Our target is the POTRA domain of TP_0326, a putative outer membrane protein assembly factor from Treponema pallidum.

Target sequence: KPISAISFEGLEYIARGQLDTIFSQYKGQKWTYELYLEILQKVYDLEYFSEVSPKAVPTDPEYQYVMLQFTVKER

Starting antibody Fv, with VH and VL each numbered sequentially: VH: EVQLQESGAELVRPGTSVKMSCKAAGYTLKSILFGWVKQRPGHGLEWIGDILLGNVYINYNEKFKGKATLTADTSSSTAYMQLSSLTSEDSALYYCARLLAINLELSVYWGQGTLVTVSA VL: DIVMTQSPASLSASVGETVTITCRASENIDEFVTWYQQKQGKSPQLLVYNADSLAEGVPSRFSGSGSGTQFSLKINSLQPEDFGSYYCQHIDEDPHTFGTGTKLEIK

In silico complex, binder last:
């Protein structure tokens, strides 16, 4: 199943476009645990957030795509 | 390379708590995802939970909520697990592990294990 | 909760034989299976991730396969160092579940 989107909820001061630029490279890639883990590592390494809650959300009733949604709190 | 050093064996009484540690040795990366695993004879391996250094992400196995509390200290690159209200069922070998993905290759590095013996 | 059931629970084999260990998931988990080897008295070691990808340093006599609910670990031409316990694990962004384990013993 490919990733359709990576989204961030809870942004206050950090520009959504900045994150889109960083994470656009992952769109369309096959959803695997190692891909998920690599994305989580990159989110953490930005050092923008004091809390990060990831959730993989199917975007269609047939589970053909996955959206990775991060609920965050900024530092 | 990256090595995990777990704290030493614990002999403890029922009803008490124990706190064990897992230190990532070396001058390592910003992100360290620690996983914790329980192993008892006859029960195989059980995943307890995982935590990112800095406490920004914690994921528990529902079975271990209320039993295990995961924390991590960024300054020392150390993860901690506290087990509360100990019973004989908590006597086990507890491993920490580091999960890492680089270029879509998964690596898992394991500590040597911390033996906890709960003596009635 | 996803249940991972391995078979056989134990297996005796001779050096040079080929063995297959299976893992069944209680529901579809796509390819989200890892396999670990644990030698007597040692920490587990990753063998396979994503059902069929060999971890770095793992000999090519090991192979994984499967998708959905049925998964296998095959060991060709067993070597003395291959005896020990083998675990499958469902691993994704949610909490993980290990299989029941398979002990591989020398015949």
């Amino acid at each position: 199943k490919p990733i359709s989107a990576i989204s961030f909820e809870g942004l206050e001061y950090i520009a959504r476009g900045q994150l889109d630029t960083i994470f656009s490279q992952y769109k369309g890639q096959k959803w695997t645990y190692e891909l998920y883990l690599e994305i989580l590592q990159k989110v953490y390494d930005l050092e923008y957030f004091s809390e990060v809650s990831p959730k993989a959300v199917p975007t269609d009733p047939e589970y053909q795509y996955v959206m990775l949604q991060f609920t965050v709190k900024e530092r | 390379e990256v090595q995990l050093q777990e704290s030493g064996a614990e002999l403890v009484r029922p009803g008490t708590s124990v706190k064990m540690s897992c230190k990532a040795a070396g001058y390592t990366l910003k992100s360290i995802l620690f996983g914790w695993v329980k192993q008892r004879p006859g029960h195989g391996l059980e995943w307890i939970g995982d935590i990112l250094l800095g406490n920004v992400y914690i994921n528990y196995n529902e079975k271990f909520k209320g039993k295990a509390t995961l924390t991590a200290d960024t300054s020392s690159s150390t993860a901690y697990m506290q087990l509360s209200s100990l019973t004989s069922e908590d006597s086990a070998l507890y491993y920490c592990a580091r999960l890492l993905a680089i270029n879509l290759e998964l690596s898992v590095y394991w500590g040597q294990g911390t033996l906890v013996t709960v003596s009635a | 909760d996803i249940v991972m059931t391995q078979s056989p629970a134990s297996l005796s084999a001779s050096v040079g034989e080929t063995v297959t260990i299976t893992c069944r998931a209680s529901e579809n988990i796509d390819e989200f299976v890892t396999w670990y080897q644990q030698k007597q008295g040692k920490s587990p070691q990753l063998l396979v991730y994503n059902a069929d990808s060999l971890a770095e340093g793992v000999p090519s006599r090991f192979s994984g396969s499967g998708s959905g609910t049925q998964f296998s670990l095959k060991i060709n031409s067993l070597q003395p160092e291959d005896f020990g316990s083998y675990y499958c694990q469902h691993i994704d962004e949610d909490p993980h579940t290990f299989g029941t384990g398979t002990k591989l013993e020398i015949k």

Every structure and outcome we discuss is a model's prediction, not a measurement.

## Design 1

VH p.Leu106Tyr + VL p.Glu93Ala + VL p.His96Arg, compared with the starting design, produces much looser predicted binding. Originally, VH Leu106 rests on target Tyr33, VL His96 grazes it, and VL Glu93 lies against target Tyr36 and Ala56. The variant cannot be placed reliably, so contacts cannot tell us which replacement is responsible.

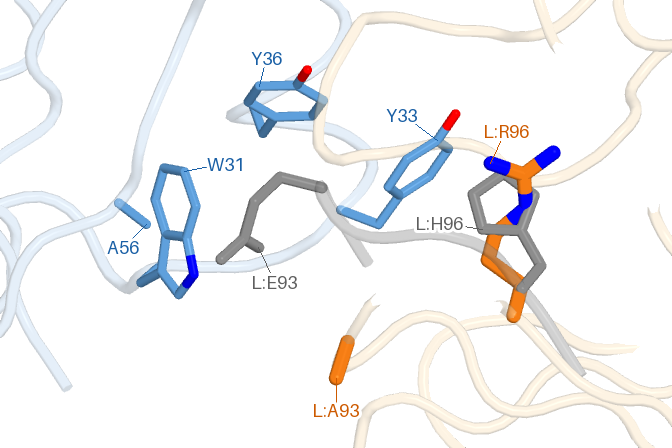
VL p.Glu93Ala + VL p.His96Arg, overlaid on the earlier pose, with old side chains gray, new ones orange, and target Trp31, Tyr33, Tyr36 and Ala56 blue. Each close-up shows one of several predicted models, with close polar atoms joined by dashes; the text counts only contacts that most of the models share.

## Design 2

Here we model VL p.Ile91Gly, and it appears to impair binding severely. This CDR-L3 isoleucine leans on target Tyr33, and without it the docking is uncertain. Glycine probably removes hydrophobic support for that ring. We keep the starting design.

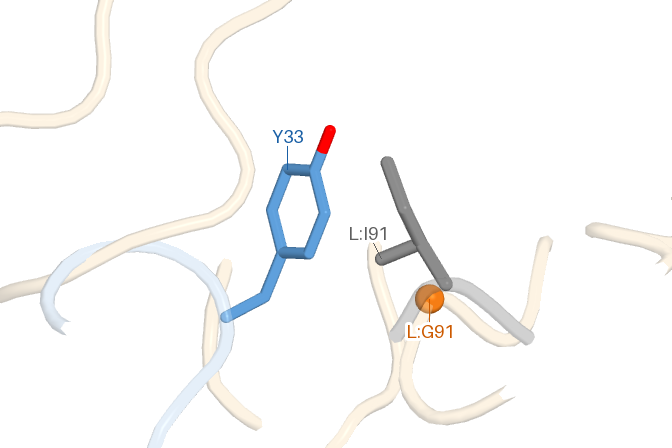
VL p.Ile91Gly, overlaid on the earlier pose beside target Tyr33.

## Design 3

Relative to the start, VH p.Leu100Arg + VL p.Phe32Tyr weakens the predicted association. VL Tyr32 still meets target Trp31 and adds a hydrogen bond to its backbone, while VH position 100 stays marginal. Elsewhere, contacts shift both ways, and VH Leu52 loses target Leu40. A new hydrogen bond evidently guarantees nothing, and we keep neither replacement.

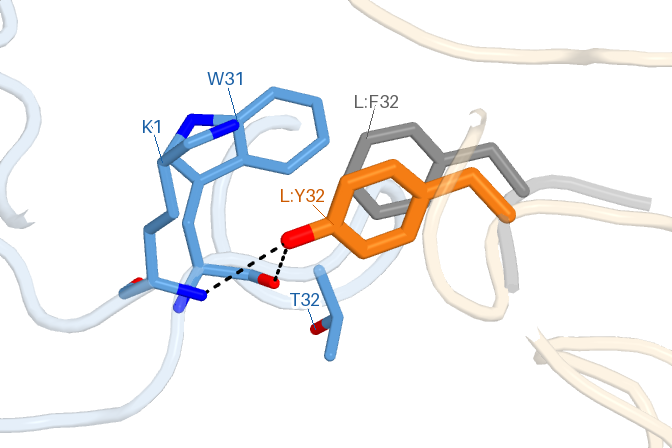
VL p.Phe32Tyr near target Lys1, Trp31 and Thr32.

## Design 4

With VH p.Ser31Phe + VH p.Tyr57Phe, binding is expected to increase over the start. In CDR-H1, VH Phe31 gives up serine's hydrogen bonds to target Asp45, but covers target Leu40 as well as Gln41 and Tyr44. VH position 57 sits against target Pro54 either way. Broader coverage of the helix may explain the gain, though this pair cannot establish that. Both replacements go forward.

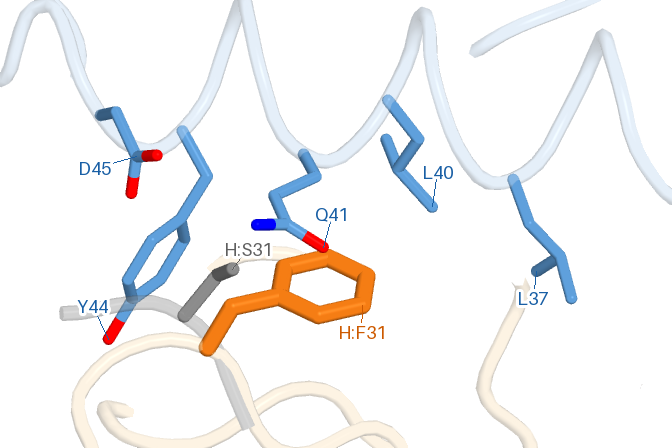
VH p.Ser31Phe beside target Leu40, Gln41, Tyr44 and Asp45.

## Design 5

VH p.Ala101Gln + VL p.Ile91Gln + VL p.Glu93Arg, compared with the best design so far, gives far looser predicted binding. Beforehand, VH Ala101 nestles against target Glu34 and Leu37, VL Ile91 against target Tyr33, and VL Glu93 against target Tyr36 and Ala56. Longer polar groups may fit poorly there, but we have no trustworthy structure to check.

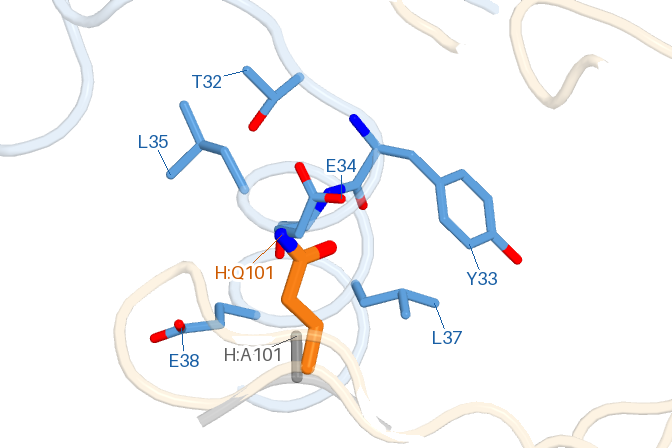
VH p.Ala101Gln, overlaid on the earlier pose near target Glu34, Leu37 and Glu38.

## Design 6

We next model VL p.Glu93Met, which appears to leave binding essentially unaffected. Methionine keeps target Tyr36 and Ala56 and reaches Trp31, Pro54, Lys55 and Leu68 too. However, the hydrogen bond to target Ala56's backbone disappears, as does VL Asp30's salt bridge with target Lys1. Gains and losses plausibly cancel, and glutamate stays.

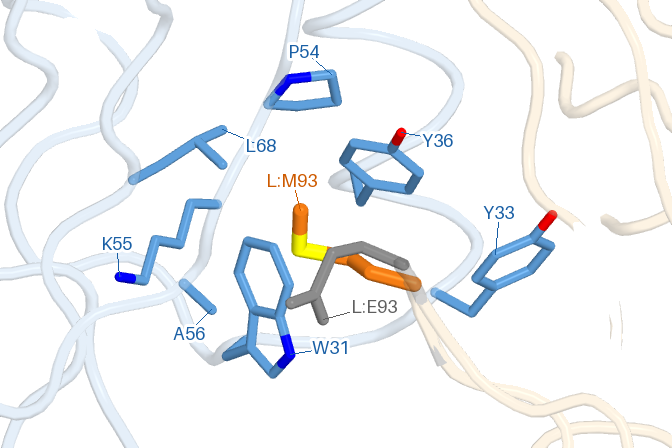
VL p.Glu93Met among target Trp31, Tyr36, Pro54, Ala56 and Leu68.

## Design 7

Relative to the best design so far, VH p.Val56Asp + VH p.Leu99Glu + VH p.Leu104Phe greatly weakens the predicted association. In CDR-H2, VH Val56 pairs backbone to backbone with Val52 on a target strand. Aspartate loses that bond and brings negative charge near target Glu51. This may outweigh VH Glu99's new hydrogen bond to target Tyr33 and VH Phe104's reach to target Tyr26.

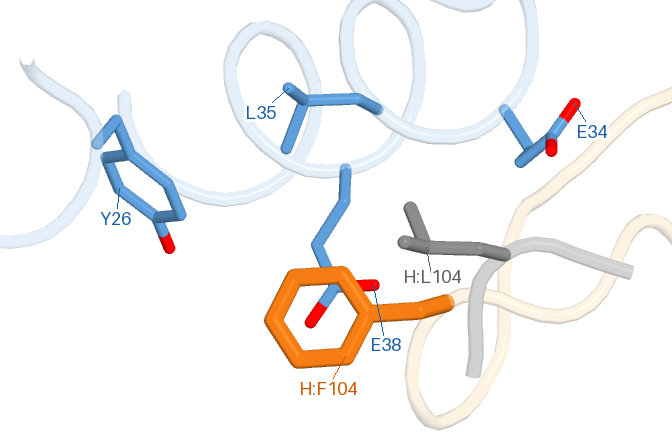
VH p.Leu104Phe near target Tyr26, Glu34, Leu35 and Glu38.

## Design 8

With VH p.Leu104Gly, binding is expected to stay about level. CDR-H3 loses its hold on target Leu35 and its backbone hydrogen bonds to target Glu38. Meanwhile, VL Phe32 gains target Thr32 and Tyr33, and VL Asn50 also meets that threonine, which may compensate. We retain leucine.

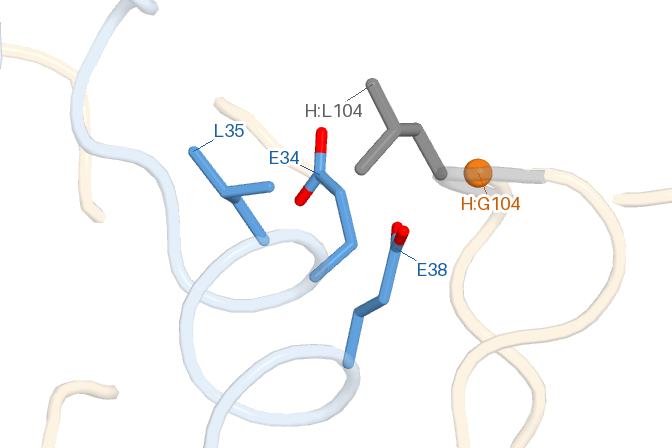
VH p.Leu104Gly beside target Glu34, Leu35 and Glu38.

## Design 9

VH p.Asn103Gln + VL p.Asp30Asn produces predicted binding roughly equivalent to the best design so far. VH position 103 bonds to target Glu38 through its backbone, which glutamine also does. VL Asn30 gives up the salt bridge with target Lys1, suggesting that this charge pair contributes little. Neither replacement is kept.

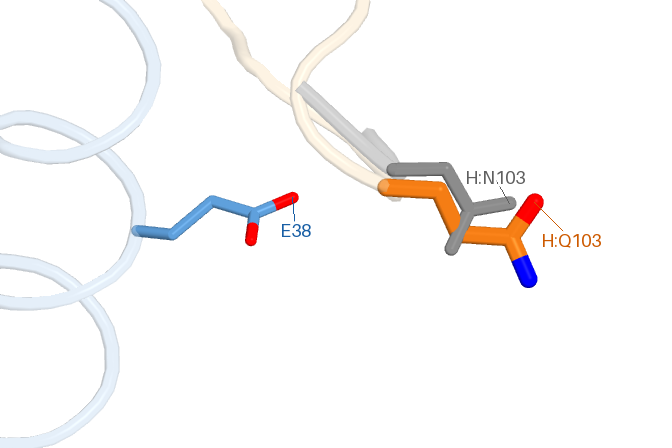
VH p.Asn103Gln beside target Glu38.

## Design 10

What we model now is VH p.Phe31Thr + VH p.Leu33Tyr, and it appears to impair binding badly. Threonine makes no lasting contact where phenylalanine covered target Leu40, Gln41 and Tyr44. VH Tyr33 hydrogen-bonds to the target's own Tyr33, and VL gains polar contacts, but VH Val56 loses target Tyr44 and its strand pairing. The new bonds seem poor compensation.

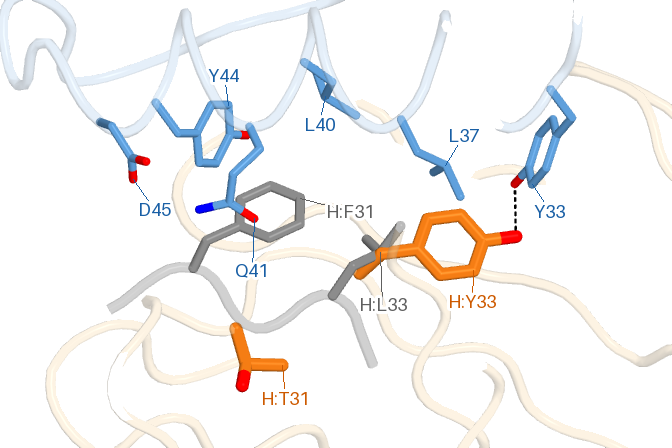
VH p.Phe31Thr + VH p.Leu33Tyr near target Tyr33, Leu40, Gln41 and Tyr44.

## Design 11

Against the best design so far, VH p.Leu53Met + VH p.Val56Trp + VL p.Asp30Trp sharply weakens the computed association. VH Met53 loses the backbone hydrogen bond to target Tyr44, VH Trp56 finds no stable contact, and VL Trp30 only brushes target Lys1. Tryptophan may be too bulky for the strand pairing that valine allows, though the effects are entangled.

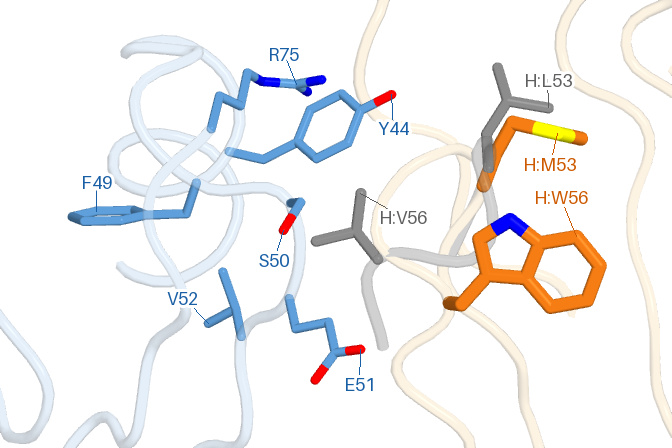
VH p.Val56Trp + VH p.Leu53Met near target Tyr44, Ser50, Glu51 and Val52.

## Design 12

Once we introduce VH p.Phe31Arg + VH p.Ile102Pro, binding is expected to fall steeply. Arginine puts a charge where phenylalanine covered target Leu40 and Tyr44. VH Ile102 only skims target Glu38, but proline could reshape CDR-H3. Without a dependable pose, both explanations remain guesses. Design 4 is still our reference.

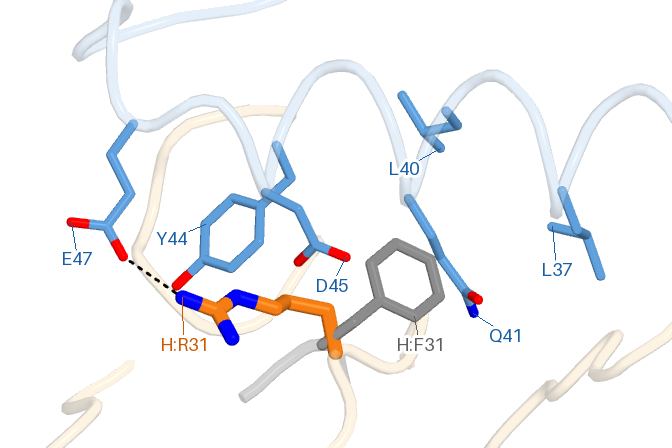
VH p.Phe31Arg with target Leu40, Gln41, Tyr44 and Asp45.

## Design 13

VH p.Leu53Pro, compared with the best design so far, produces tighter predicted binding. Its backbone hydrogen bond to target Tyr44 survives. VH Val56 gains target Ser50, while VH Lys30 loses its backbone bond to target Tyr44. Those shifts hardly explain the gain, but proline may stiffen CDR-H2 in a suitable shape. We carry it forward.

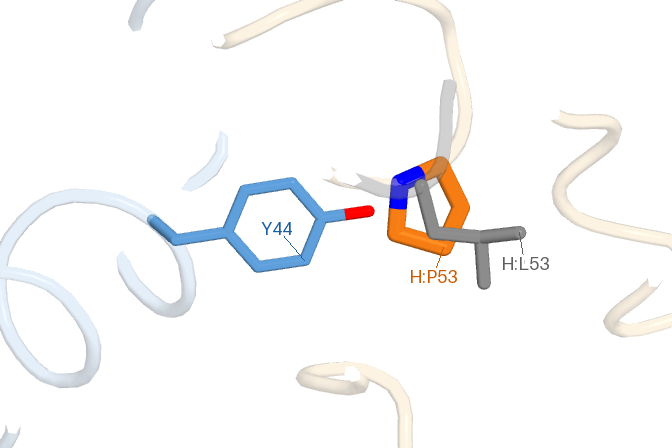
VH p.Leu53Pro beside target Tyr44.

## Design 14

Here we model VH p.Phe31Leu, and it appears to impair binding. Leucine retains target Tyr44 but loses target Leu40 and Gln41. Because this replacement comes alone, it suggests that hydrophobicity is insufficient and that the broad ring matters. Phenylalanine stays.

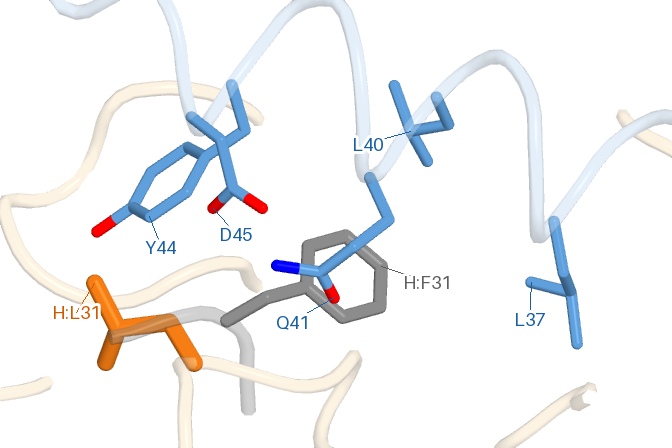
VH p.Phe31Leu near target Leu40, Gln41 and Tyr44.

## Design 15

Relative to the best design so far, VH p.Phe57Tyr + VH p.Leu99Phe + VL p.Pro95Gln strengthens the predicted association. The restored VH Tyr57 still rests on target Pro54, VH Phe99 touches target Tyr33 more lightly than leucine, and VL position 95 makes no lasting contact either way. Elsewhere, VH Leu104 settles against target Glu38, and VL Phe32 against target Thr32 and Tyr33. The benefit may be indirect, and we cannot assign it to one replacement. All three go forward.

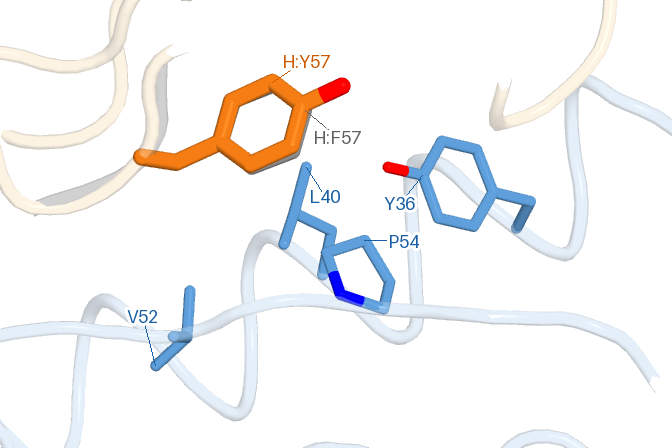
VH p.Phe57Tyr near target Tyr36, Leu40, Val52 and Pro54.

## Design 16

With VL p.Ile91Leu, binding is expected to stay about level with the best design so far. Leucine still supports target Tyr33, although VL Glu93 loses its hydrogen bond to target Ala56. Recalling glycine at this position, we can infer that hydrophobic bulk matters more than exact branching. We keep isoleucine.

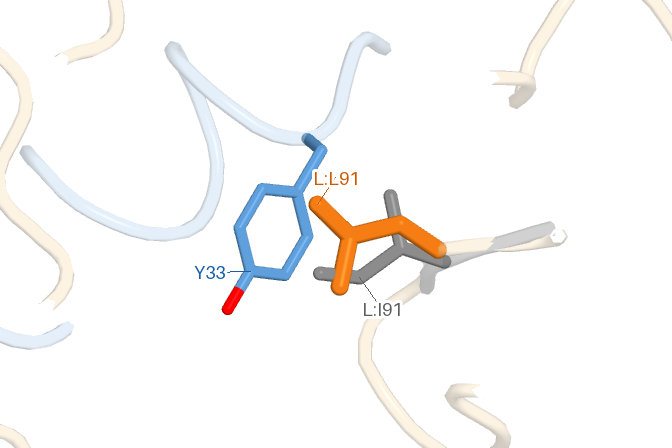
VL p.Ile91Leu beside target Tyr33.

## Design 17

VH p.Asn55His + VH p.Val56Tyr + VL p.Asp92Tyr gives much looser predicted binding than the best design so far. VH Tyr56 keeps target Tyr44 but loses the target strand from Ser50 to Val52, including the backbone pairing. The other replaced positions make little contact before or after, yet VL Glu93 loses target Tyr36 and Ala56. Larger side chains may displace both loops, and we keep none of them.

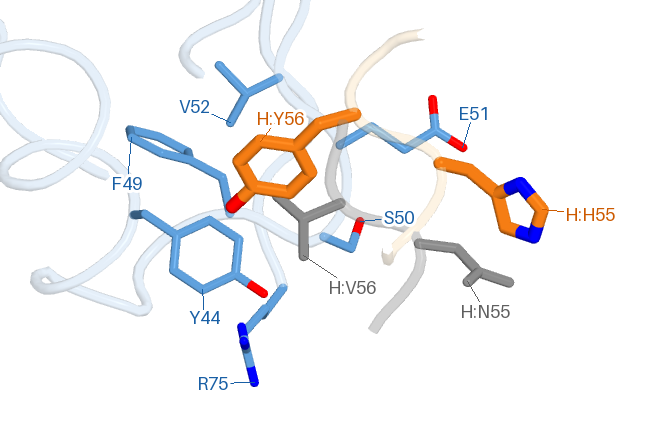
VH p.Val56Tyr + VH p.Asn55His near target Tyr44, Ser50, Glu51 and Val52.

## What this target wants

The best overall is design 15, predicted to bind far better than the start. It carries VH p.Ser31Phe + VH p.Leu53Pro + VH p.Leu99Phe + VL p.Pro95Gln.

Final sequence: VH: EVQLQESGAELVRPGTSVKMSCKAAGYTLKFILFGWVKQRPGHGLEWIGDILPGNVYINYNEKFKGKATLTADTSSSTAYMQLSSLTSEDSALYYCARFLAINLELSVYWGQGTLVTVSA VL: DIVMTQSPASLSASVGETVTITCRASENIDEFVTWYQQKQGKSPQLLVYNADSLAEGVPSRFSGSGSGTQFSLKINSLQPEDFGSYYCQHIDEDQHTFGTGTKLEIK

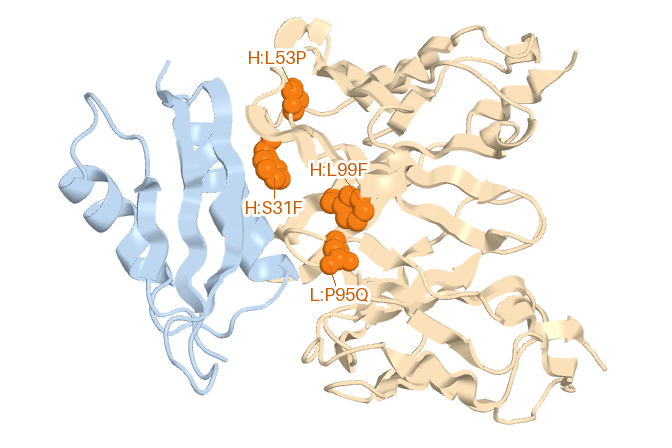
The final complex, with the target pale blue, the binder pale orange, and side chains that differ from the start as orange spheres.

So what do the predictions favor? Around target Leu40, Gln41 and Tyr44, they favor phenylalanine at VH 31, with VH Leu52 alongside and proline at VH 53. At the target strand, they favor compact valine at VH 56, its backbone paired with target Val52. Against target Tyr33, they favor isoleucine or leucine at VL 91. VH Phe99 and VL Gln95 are supported only as a package with VH Tyr57.

There is more freedom at VH 103 and 104 and at VL 30 and 93, where some replacements leave predicted binding level. The predictions argue against removing the ring at VH 31 or the side chain at VL 91. They also disfavor acidic or bulky residues at VH 56, though those appear only in combinations. Above all, they favor preserving this hydrophobic fit and backbone pairing over adding polar contacts at their expense.